# Shaping a nanobody around an antitoxin's glutamate

A glutamate sits on a helix of the Micrococcaceae antitoxin Xre/MbcA/ParS-like toxin-binding domain-containing protein, placing a negative charge beside a patch of hydrophobic side chains. This surface is the target for a 125-residue nanobody. Every structure and binding outcome here is a computer prediction, not a measurement.

Target sequence: MSMISVGQAYRETSRMDIHTVARELNEALGPTLVAVLAGVRDRKLPGKWAKPDGVSPRHESERRLKTAHRVWRSLSQSTDAHIARSWFISLNPLLDETAPVEALNAGMDRAVLEAAAAYLADAHDI

Starting nanobody: QVQLVETGGGLVQAGGSLRLSCAASGRTFSIIFMAWFRQAPGTEREFVALIFRGGVELYADSVKGRFVISRDNDKNMAYLQMNSLKSEDTAIYYCGALKAGFILSDDLEPSVAYWGQGTQVTVSS

Predicted structure:
């Protein structure tokens, strides 16, 4: 099984339509966490985003969704989906002891990407 | 493990306010978020609000703008300030907590690892 870097996951996510990104995130994390990480208060929006001809997220939510998707793709191909999902909700020392979904909610996309890259670097060394 | 104890329920007139408290004890360092759920007679328990350790909040549509969740990490407390109460808010309110490493699902209730015993809130007209 090949490992995928955060940079390679970025290129793959950039080619995907946003509705597919939302659908995959909903399947991976559930719509409630997707609403949190996307910075929206309406728990129903992620389901609407996931429909092929549905509502598109606003620019700031789209950015957060794409960041989360890059991280998800990188983590889920380096470890099993359960562990990758757990990473998003676990307190992270590189994120000032907050969960990655909270950091994305705060707009800290670069910090989340750096935390994911650090995690993947440690996993690669084994 | 983690024990949760709710206080602050009671009888209040419509339009009034109550503040619920949830005290967590035990191995509380593992708690990712604390949440409030409620259950009215003849209904399923429903999500009300949650708050992450870092302060990110989420609310059910039915309580947005009226309820405010907060937490004090040093005291291991979560609070639910309930304003502009309506008769529909009458329910048993439960505090719940999710610990690190649990998988979240579409329905947050199955992901809650620890529950309190509940506190009754009754809103009279």
């Amino acid at each position: 099984m090949s490992m995928i870097s955060v940079g390679q996951a970025y290129r793959e996510t950039s080619r995907m339509d946003i509705h597919t990104v939302a659908r995959e995130l909903n399947e991976a994390l559930g719509p409630t966490l997707v609403a949190v990480l996307a910075g929206v208060r309406d728990r129903k929006l992620p389901g609407k985003w996931a429909k092929p001809d549905g509502v598109s997220p606003r620019h700031e939510s789209e950015r957060r969704l794409k960041t989360a998707h890059r991280v998800w793709r990188s983590l889920s191909q380096s470890t099993d989906a359960h562990i990758a999902r757990s990473w998003f909700i676990s307190l992270n020392p590189l994120l000032d002891e907050t969960a990655p979904v909270e950091a994305l909610n705060a707009g800290m996309d670069r910090a989340v990407l750096e935390a994911a890259a650090a995690y993947l670097a440690d996993a690669h060394d084994i | 493990q983690v024990q949760l104890v709710e206080t602050g329920g009671g009888l209040v007139q419509a339009g009034g306010s109550l503040r619920l408290s949830c005290a967590a004890s035990g191995r509380t360092f593992s708690i990712i978020f604390m949440a409030w759920f409620r259950q009215a007679p003849g209904t399923e328990r429903e999500f009300v609000a949650l708050i992450f350790r870092g302060g990110v909040e989420l609310y059910a549509d039915s309580v947005k703008g009226r309820f405010v969740i907060s937490r004090d990490n040093d005291k291991n407390m979560a609070y639910l300030q309930m304003n502009s109460l309506k008769s529909e808010d009458t329910a048993i309110y439960y505090c719940g907590a999710l610990k690190a490493g649990f998988i979240l699902s579409d329905d947050l209730e199955p992901s809650v690892a620890y529950w309190g015993q509940g506190t009754q809130v009754t809103v009279s007209s």

Numbering is sequential along each chain and follows no antibody scheme. The glutamate, target Glu102, meets the nanobody's CDR2 loop, while CDR1 touches target Leu91 and CDR3 lies across target Leu33 and Ile89. Residues belong to the binder unless labelled as the target's. Each variant is compared with its parent, the best design so far.

## The CDR2 and CDR3 contact patches

The first variant combines Phe52→Trp, Leu58→Val, Tyr59→Arg and Leu104→Tyr. Phe52 rests against target Val36, Val101 and Glu102, Leu58 against target Arg41 and Arg43, and Leu104 against target Leu33 and Ile89. Tyr59 grazes target Arg41. The combination is predicted to impair binding severely. No reliable complex emerges, and no single substitution can be blamed.

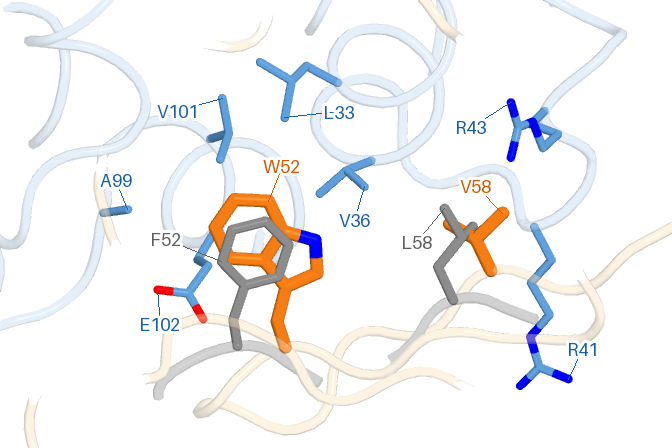
Phe52→Trp and Leu58→Val near target Val36, Arg41, Arg43 and Glu102, with old side chains gray, new ones orange and target residues blue. Throughout, dashed lines are the polar contacts of just the one model drawn; some don't hold up in repeat predictions, and the text doesn't count them.

Leu104→Phe alone enlarges the side chain lying on target Leu33 and Ile89. In this variant, predicted recognition of the target is intact but no better, so the parent stays. The ring lies against target Arg85 instead, perhaps trading one contact for another of similar value.

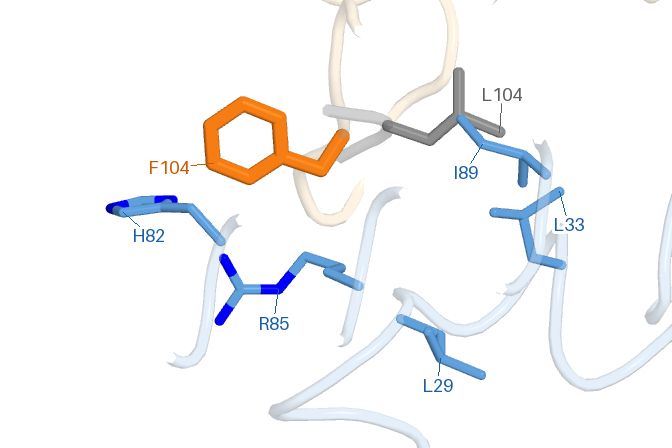
Leu104→Phe among target Leu33, Arg85 and Ile89.

Gly101→Trp adds bulk where glycine only brushes target Ser86 and Ser90. The computed result is essentially no change from the parent. Leu104 gains contact with target Arg85, and the Asp106 backbone hydrogen-bonds to target Arg43. The tryptophan itself merely skims target Ser86 and Ile89, so it probably buries little surface.

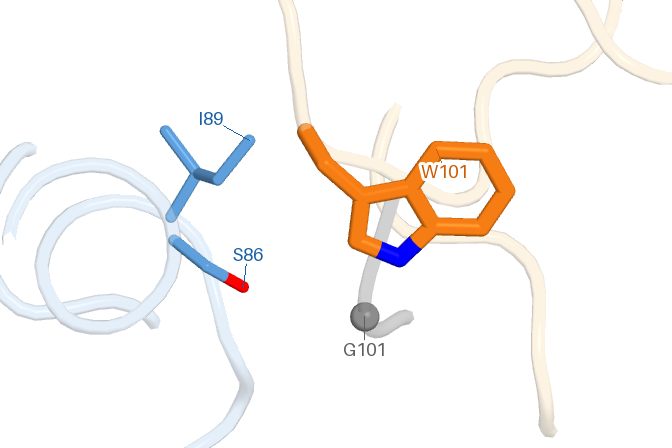
Gly101→Trp beside target Ser86 and Ile89, with the parent overlaid on the new pose.

Phe52→Lys replaces the ring on target Val36, Val101 and Glu102 with a flexible, positive side chain. It is worth a look because it sharply impairs predicted binding, despite the nearby negative charge. The nanobody can no longer be placed with confidence. The two valines probably need a well-fitting hydrophobic partner here more than the glutamate needs an opposite charge.

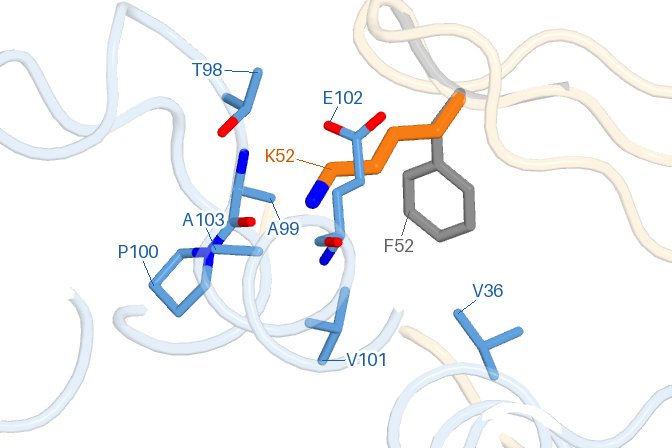
Phe52→Lys, overlaid on the parent's pose, near target Val36, Val101 and Glu102.

## The tip of CDR3

Ile103→Ser puts a small polar group where isoleucine leans on target His82 and Arg85. It is predicted to make little difference to binding. Serine keeps only a glancing contact with target His82, and Ile32 leaves target Leu91, suggesting that the lost packing contributes little.

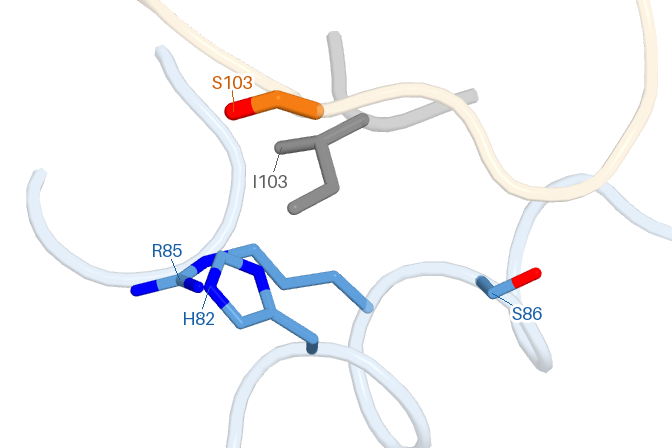
Ile103→Ser near target His82, Arg85 and Ser86.

Phe102→Trp and Ile103→Leu change the same isoleucine and a neighbor that hardly reaches target Ile89. Modelled recognition stays about level. Trp102 meets target His82, Leu103 nestles among target Leu29, Leu33, Arg85 and Ile89, and Leu108 reaches target Leu33. More contacts do not necessarily make a better design.

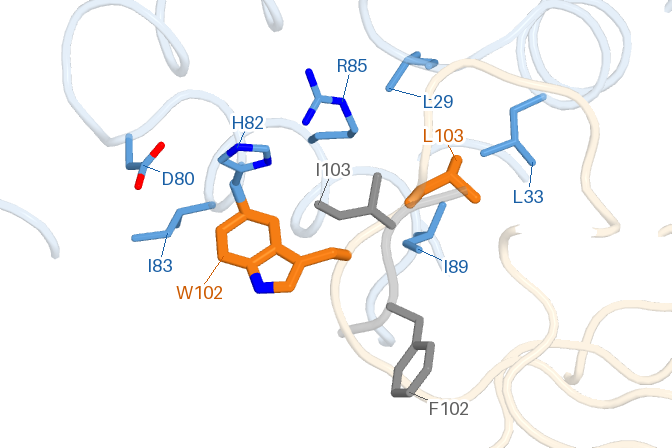
Phe102→Trp and Ile103→Leu among target Leu29, Leu33, His82, Arg85 and Ile89.

Ile103→Val and Leu104→Ala trim the side chains touching target His82 and Arg85, and target Leu33 and Ile89, respectively. The prediction is an improvement on the parent, and both are carried forward. Val103 has no lasting contact, Ala104 sits against target Leu29, and Ile32 gains target Ser90. A slimmer tip may seat more easily, though the contacts do not establish why.

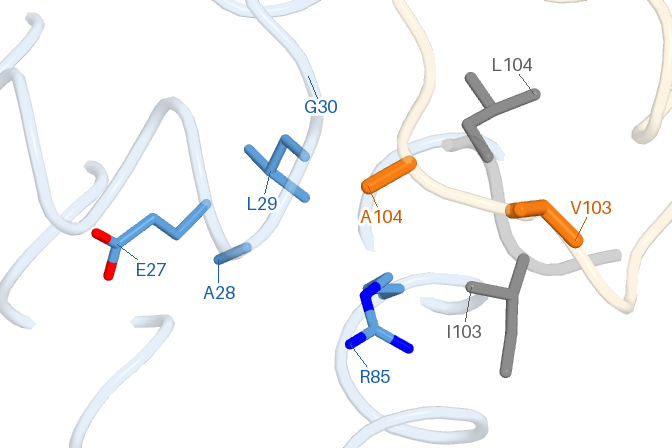
Ile103→Val and Leu104→Ala near target Leu29 and Arg85, with the earlier binder overlaid on the new pose.

## CDR1 and its neighboring loops

Phe29→Thr, Leu50→Gln, Phe52→Ile and Ala104→Tyr come together. Phe29 grazes target Leu91 and Leu50 target Thr32, while Phe52 covers target Val36, Val101 and Glu102, and Ala104 touches target Leu29. The set is notable because predicted binding falls steeply, leaving no dependable pose. Losing Phe52 is a plausible cause, but the other substitutions may contribute.

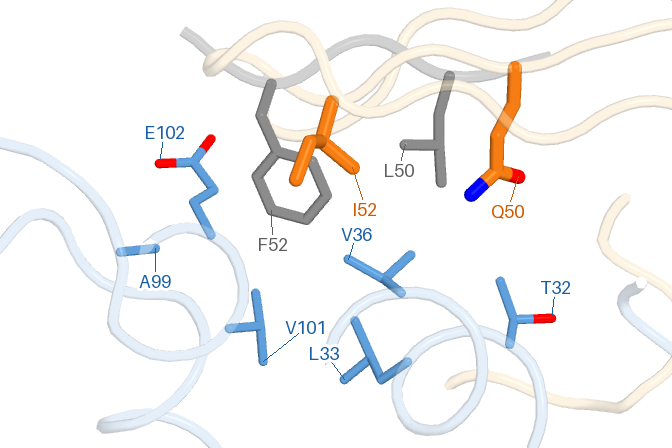
Phe52→Ile and Leu50→Gln near target Thr32, Val36, Val101 and Glu102.

Ile32→Leu reshapes the side chain spanning target Ile89, Ser90 and Leu91, while Ala104→Leu restores bulk beside target Leu29. The pair is expected to impair binding. Leu32 retains only target Ile89, and Leu104 moves to target Leu33. Either the narrower CDR1 contact or the larger CDR3 tip could be responsible.

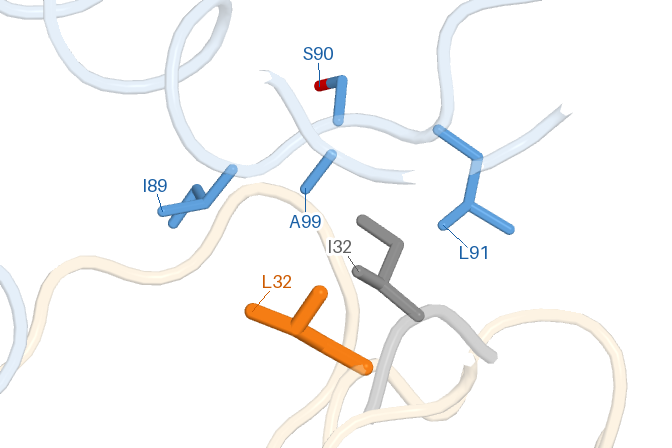
Ile32→Leu beside target Ile89, Ser90 and Leu91.

Val56→Ile enlarges a residue resting on target Glu102 and Asn105, and Ala100→Arg one that skims target Ser86 and Ser90. In this variant, computed recognition is poorer. Ile56 keeps the same partners, while Arg100 finds no stable contact. A bulky, unpaired charge may be the cost, although its effect is not isolated.

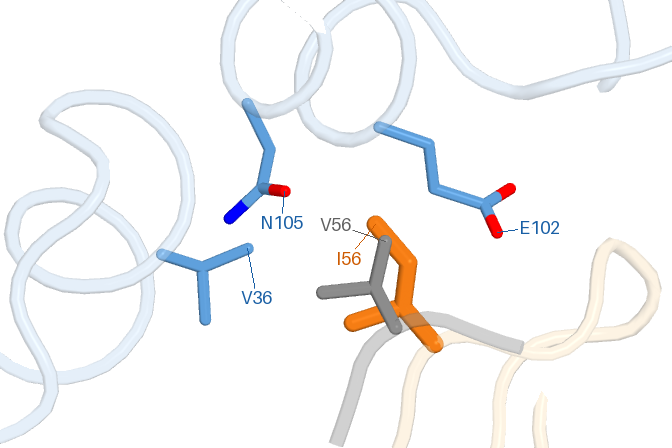
Val56→Ile near target Val36, Glu102 and Asn105.

The next variant carries Ile32→Tyr, Phe52→Tyr, Tyr59→Gln and Gly101→Tyr. Ile32 spans target Ile89 to Leu91, Phe52 covers the target's valine patch, Tyr59 brushes target Arg41 and Arg43, and the Gly101 backbone hydrogen-bonds to target Ser86. The prediction is a large regression from the parent, with no trustworthy complex. The new tyrosines may crowd the interface, and Phe52 is again among the residues lost.

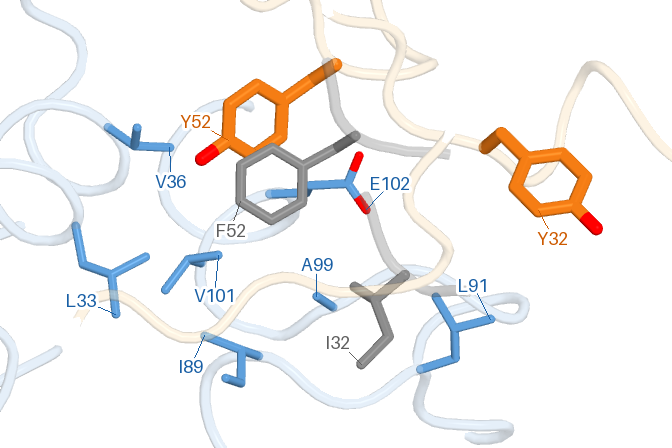
Phe52→Tyr and Ile32→Tyr near target Val36, Ile89, Leu91 and Glu102.

## Along CDR3 and its flanks

Leu58→Val shortens a residue touching target Thr32, Arg41 and Arg43, and Phe102→Leu replaces a ring that grazes target His82, Arg85 and Ser86. The pair merits a look because it hardly moves predicted binding. Leu102 settles against target Leu33, Arg85 and Ile89, but Val58 makes only faint contacts and Leu108 leaves target Thr32. Gains and losses may cancel.

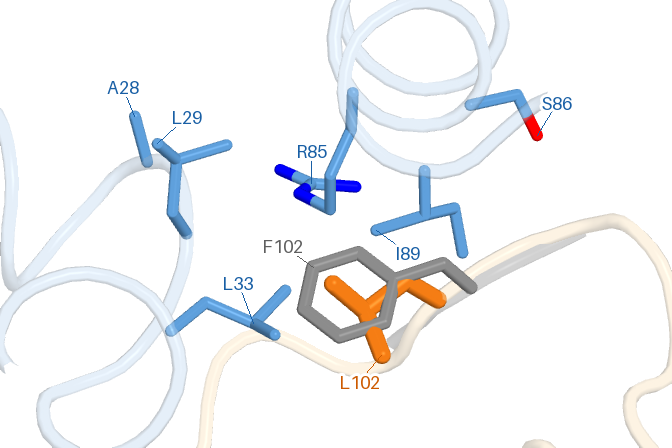
Phe102→Leu among target Leu33, Arg85 and Ile89.

Phe29→Val and Ser105→Arg alter light contacts, the first with target Leu91 and the second with target Leu29, Gly30 and Thr32. Together they are predicted to weaken binding. Val29 still grazes the same leucine, but Arg105 presses against target Arg85, making repulsion between positive charges a likely explanation.

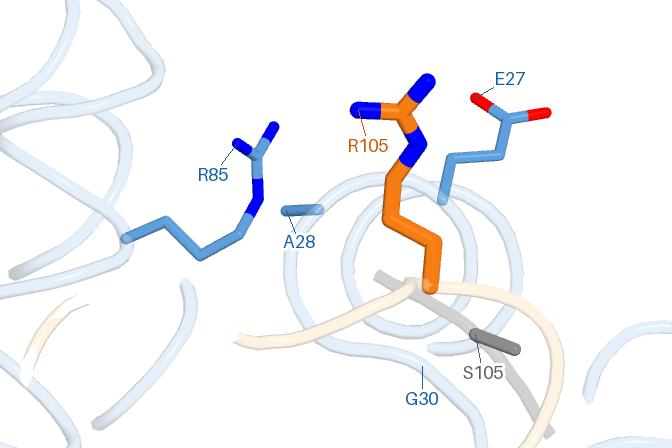
Ser105→Arg near target Glu27, Gly30 and Arg85.

Ala104→Phe puts a ring where a methyl group touches target Leu29. Predicted recognition is better, and this variant becomes the parent. The pose shifts: Phe104 covers target Leu33 and Ile89, while Asp106 meets target Gly30 and hydrogen-bonds to the backbone and side chain of target Thr32. These gains apparently outweigh the lost Gly101 bond to target Ser86 and some packing by Ile32 and Leu108. Phenylalanine offers no advantage over leucine in the starting design, so its value may depend on neighbors such as Val103.

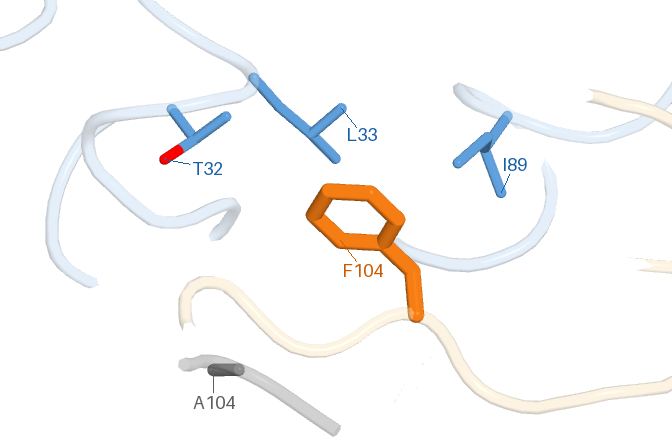
Ala104→Phe beside target Thr32, Leu33 and Ile89, with the earlier binder overlaid on the new pose.

Leu98→Met changes a residue just within reach of target Ile89, and Phe102→Ala removes a ring that now has no consistent partner. The modelled result is an improvement on the parent, and both are kept. Neither residue gains a contact, and Phe52 loses target Val36, so the contacts do not explain the gain.

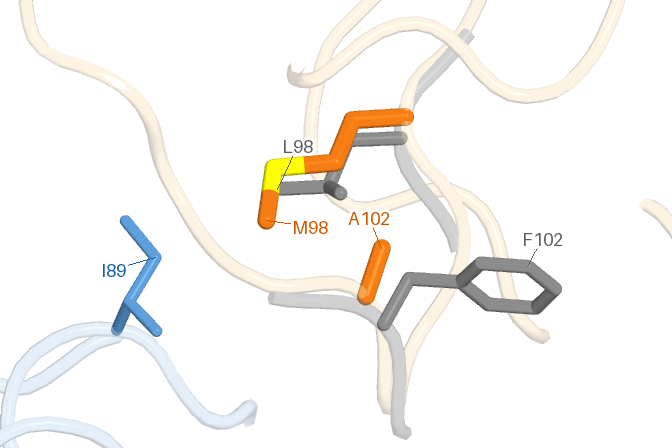
Leu98→Met and Phe102→Ala shown with target Ile89.

## CDR2 around the glutamate

Arg53→Gly removes the side chain lying on target Leu91, while Val56→Ile extends the one against target Glu102 and Asn105. The pair is instructive because it greatly impairs predicted binding. Ile56 adds target Val36, but Gly53 only brushes target Glu102, Ile32 loses target Leu91, and Phe52 loses target Ile89. Glycine may both remove packing and loosen the loop.

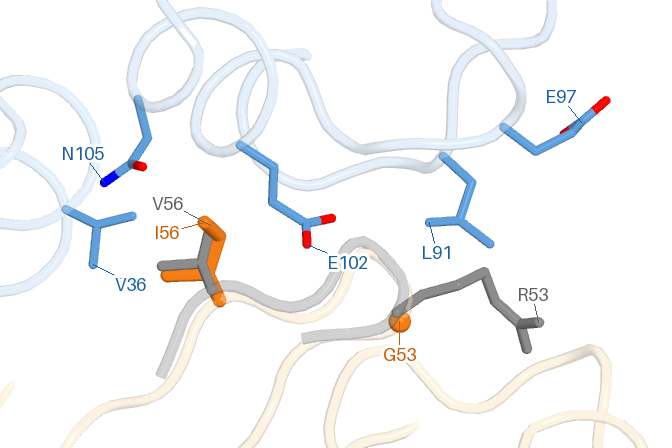
Arg53→Gly and Val56→Ile near target Val36, Leu91, Glu102 and Asn105.

Ile32→Leu, Gly54→Arg, Val56→Ile and Glu57→Thr are tried together. Ile32 touches target Ile89 and Leu91, the Gly54 backbone hydrogen-bonds to target Glu102, Val56 meets target Glu102 and Asn105, and Glu57 has no regular partner. The combination is predicted to improve binding, and all four are carried forward.

Arg54 keeps the backbone bond, forms a salt bridge with target Asp96, hydrogen-bonds to target Thr98 and the target Leu95 backbone, and lies along target Thr98, Glu102 and Met108. Ile56 and Phe52 reach target Val36, Ala100 meets target Leu91, and the Arg53 backbone replaces that of Gly55 in bonding to target Glu102. Leu32 keeps only target Ile89, and Thr57 remains free. Arginine's fit to this acidic edge is the likeliest benefit, though no variant tests it alone.

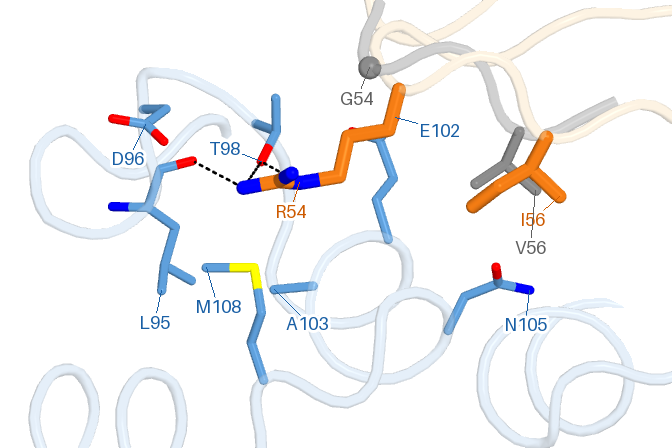
Gly54→Arg and Val56→Ile near target Asp96, Thr98, Glu102 and Asn105.

## CDR3 beside target Thr32

Phe104→Tyr adds a hydroxyl to the ring on target Thr32 and Leu33. Asp106→Ser shortens a residue that touches target Gly30 and Pro31 and hydrogen-bonds to target Thr32 and Arg43. In this variant, predicted recognition is far poorer. The pose shifts, and Tyr104 finds hydrogen bonds with target Leu29, His82 and Arg85, but Ser106 keeps none of aspartate's bonds and Arg54 loses its salt bridge. Disturbing CDR3 may therefore unseat CDR2 as well.

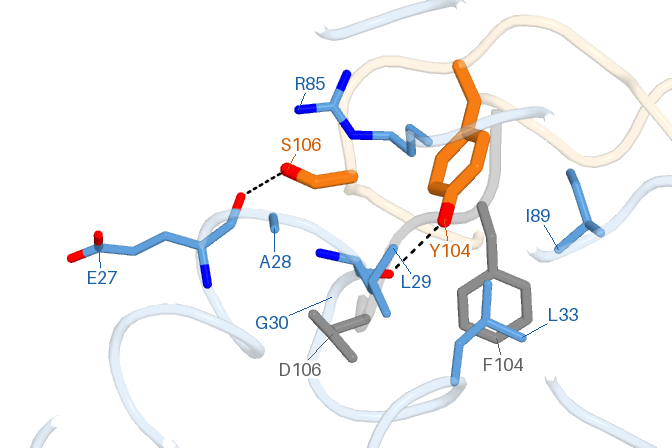
Phe104→Tyr and Asp106→Ser near target Leu29, Leu33 and Arg85, with the parent overlaid on the new pose.

## The whole interface

The best design carries Ile32→Leu, Gly54→Arg, Val56→Ile, Glu57→Thr, Leu98→Met, Phe102→Ala, Ile103→Val and Leu104→Phe. Its interface is modelled with confidence, and its predicted binding is far better than the starting nanobody's.

Final sequence: QVQLVETGGGLVQAGGSLRLSCAASGRTFSILFMAWFRQAPGTEREFVALIFRRGITLYADSVKGRFVISRDNDKNMAYLQMNSLKSEDTAIYYCGAMKAGAVFSDDLEPSVAYWGQGTQVTVSS

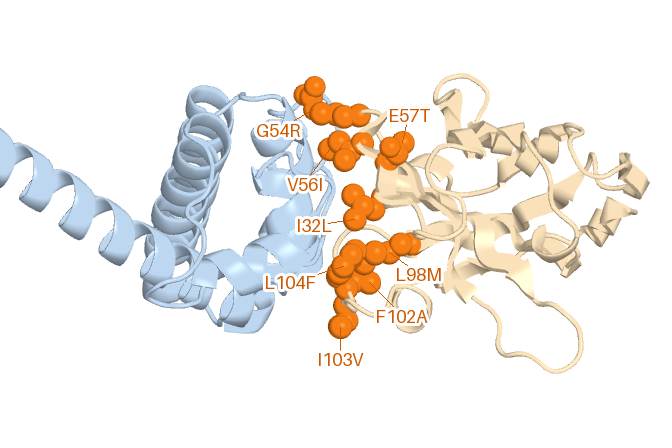
The final complex, with the target pale blue, the binder pale orange and side chains that differ from the start as orange spheres.

In CDR2, the predictions favor phenylalanine at position 52 against target Val36 and Glu102, Arg53 along target Leu91, and backbone hydrogen bonds to target Glu102. As part of a combination, they also favor a long, positive side chain at 54 reaching target Asp96, with a branched hydrophobic residue at 56.

In CDR3, they favor phenylalanine at 104 over target Leu33 and aspartate at 106 bonding to target Thr32. Small residues suffice at 102 and 103, while the Gly101 backbone bonds to target Ser86 and Ile89.

They argue most consistently against replacing Phe52, since every variant lacking it fares far worse, although only lysine is tested alone. Combined substitutions also suggest avoiding glycine at 53, arginine at 100, a positive charge at 105 beside target Arg85, and Tyr104 paired with Ser106.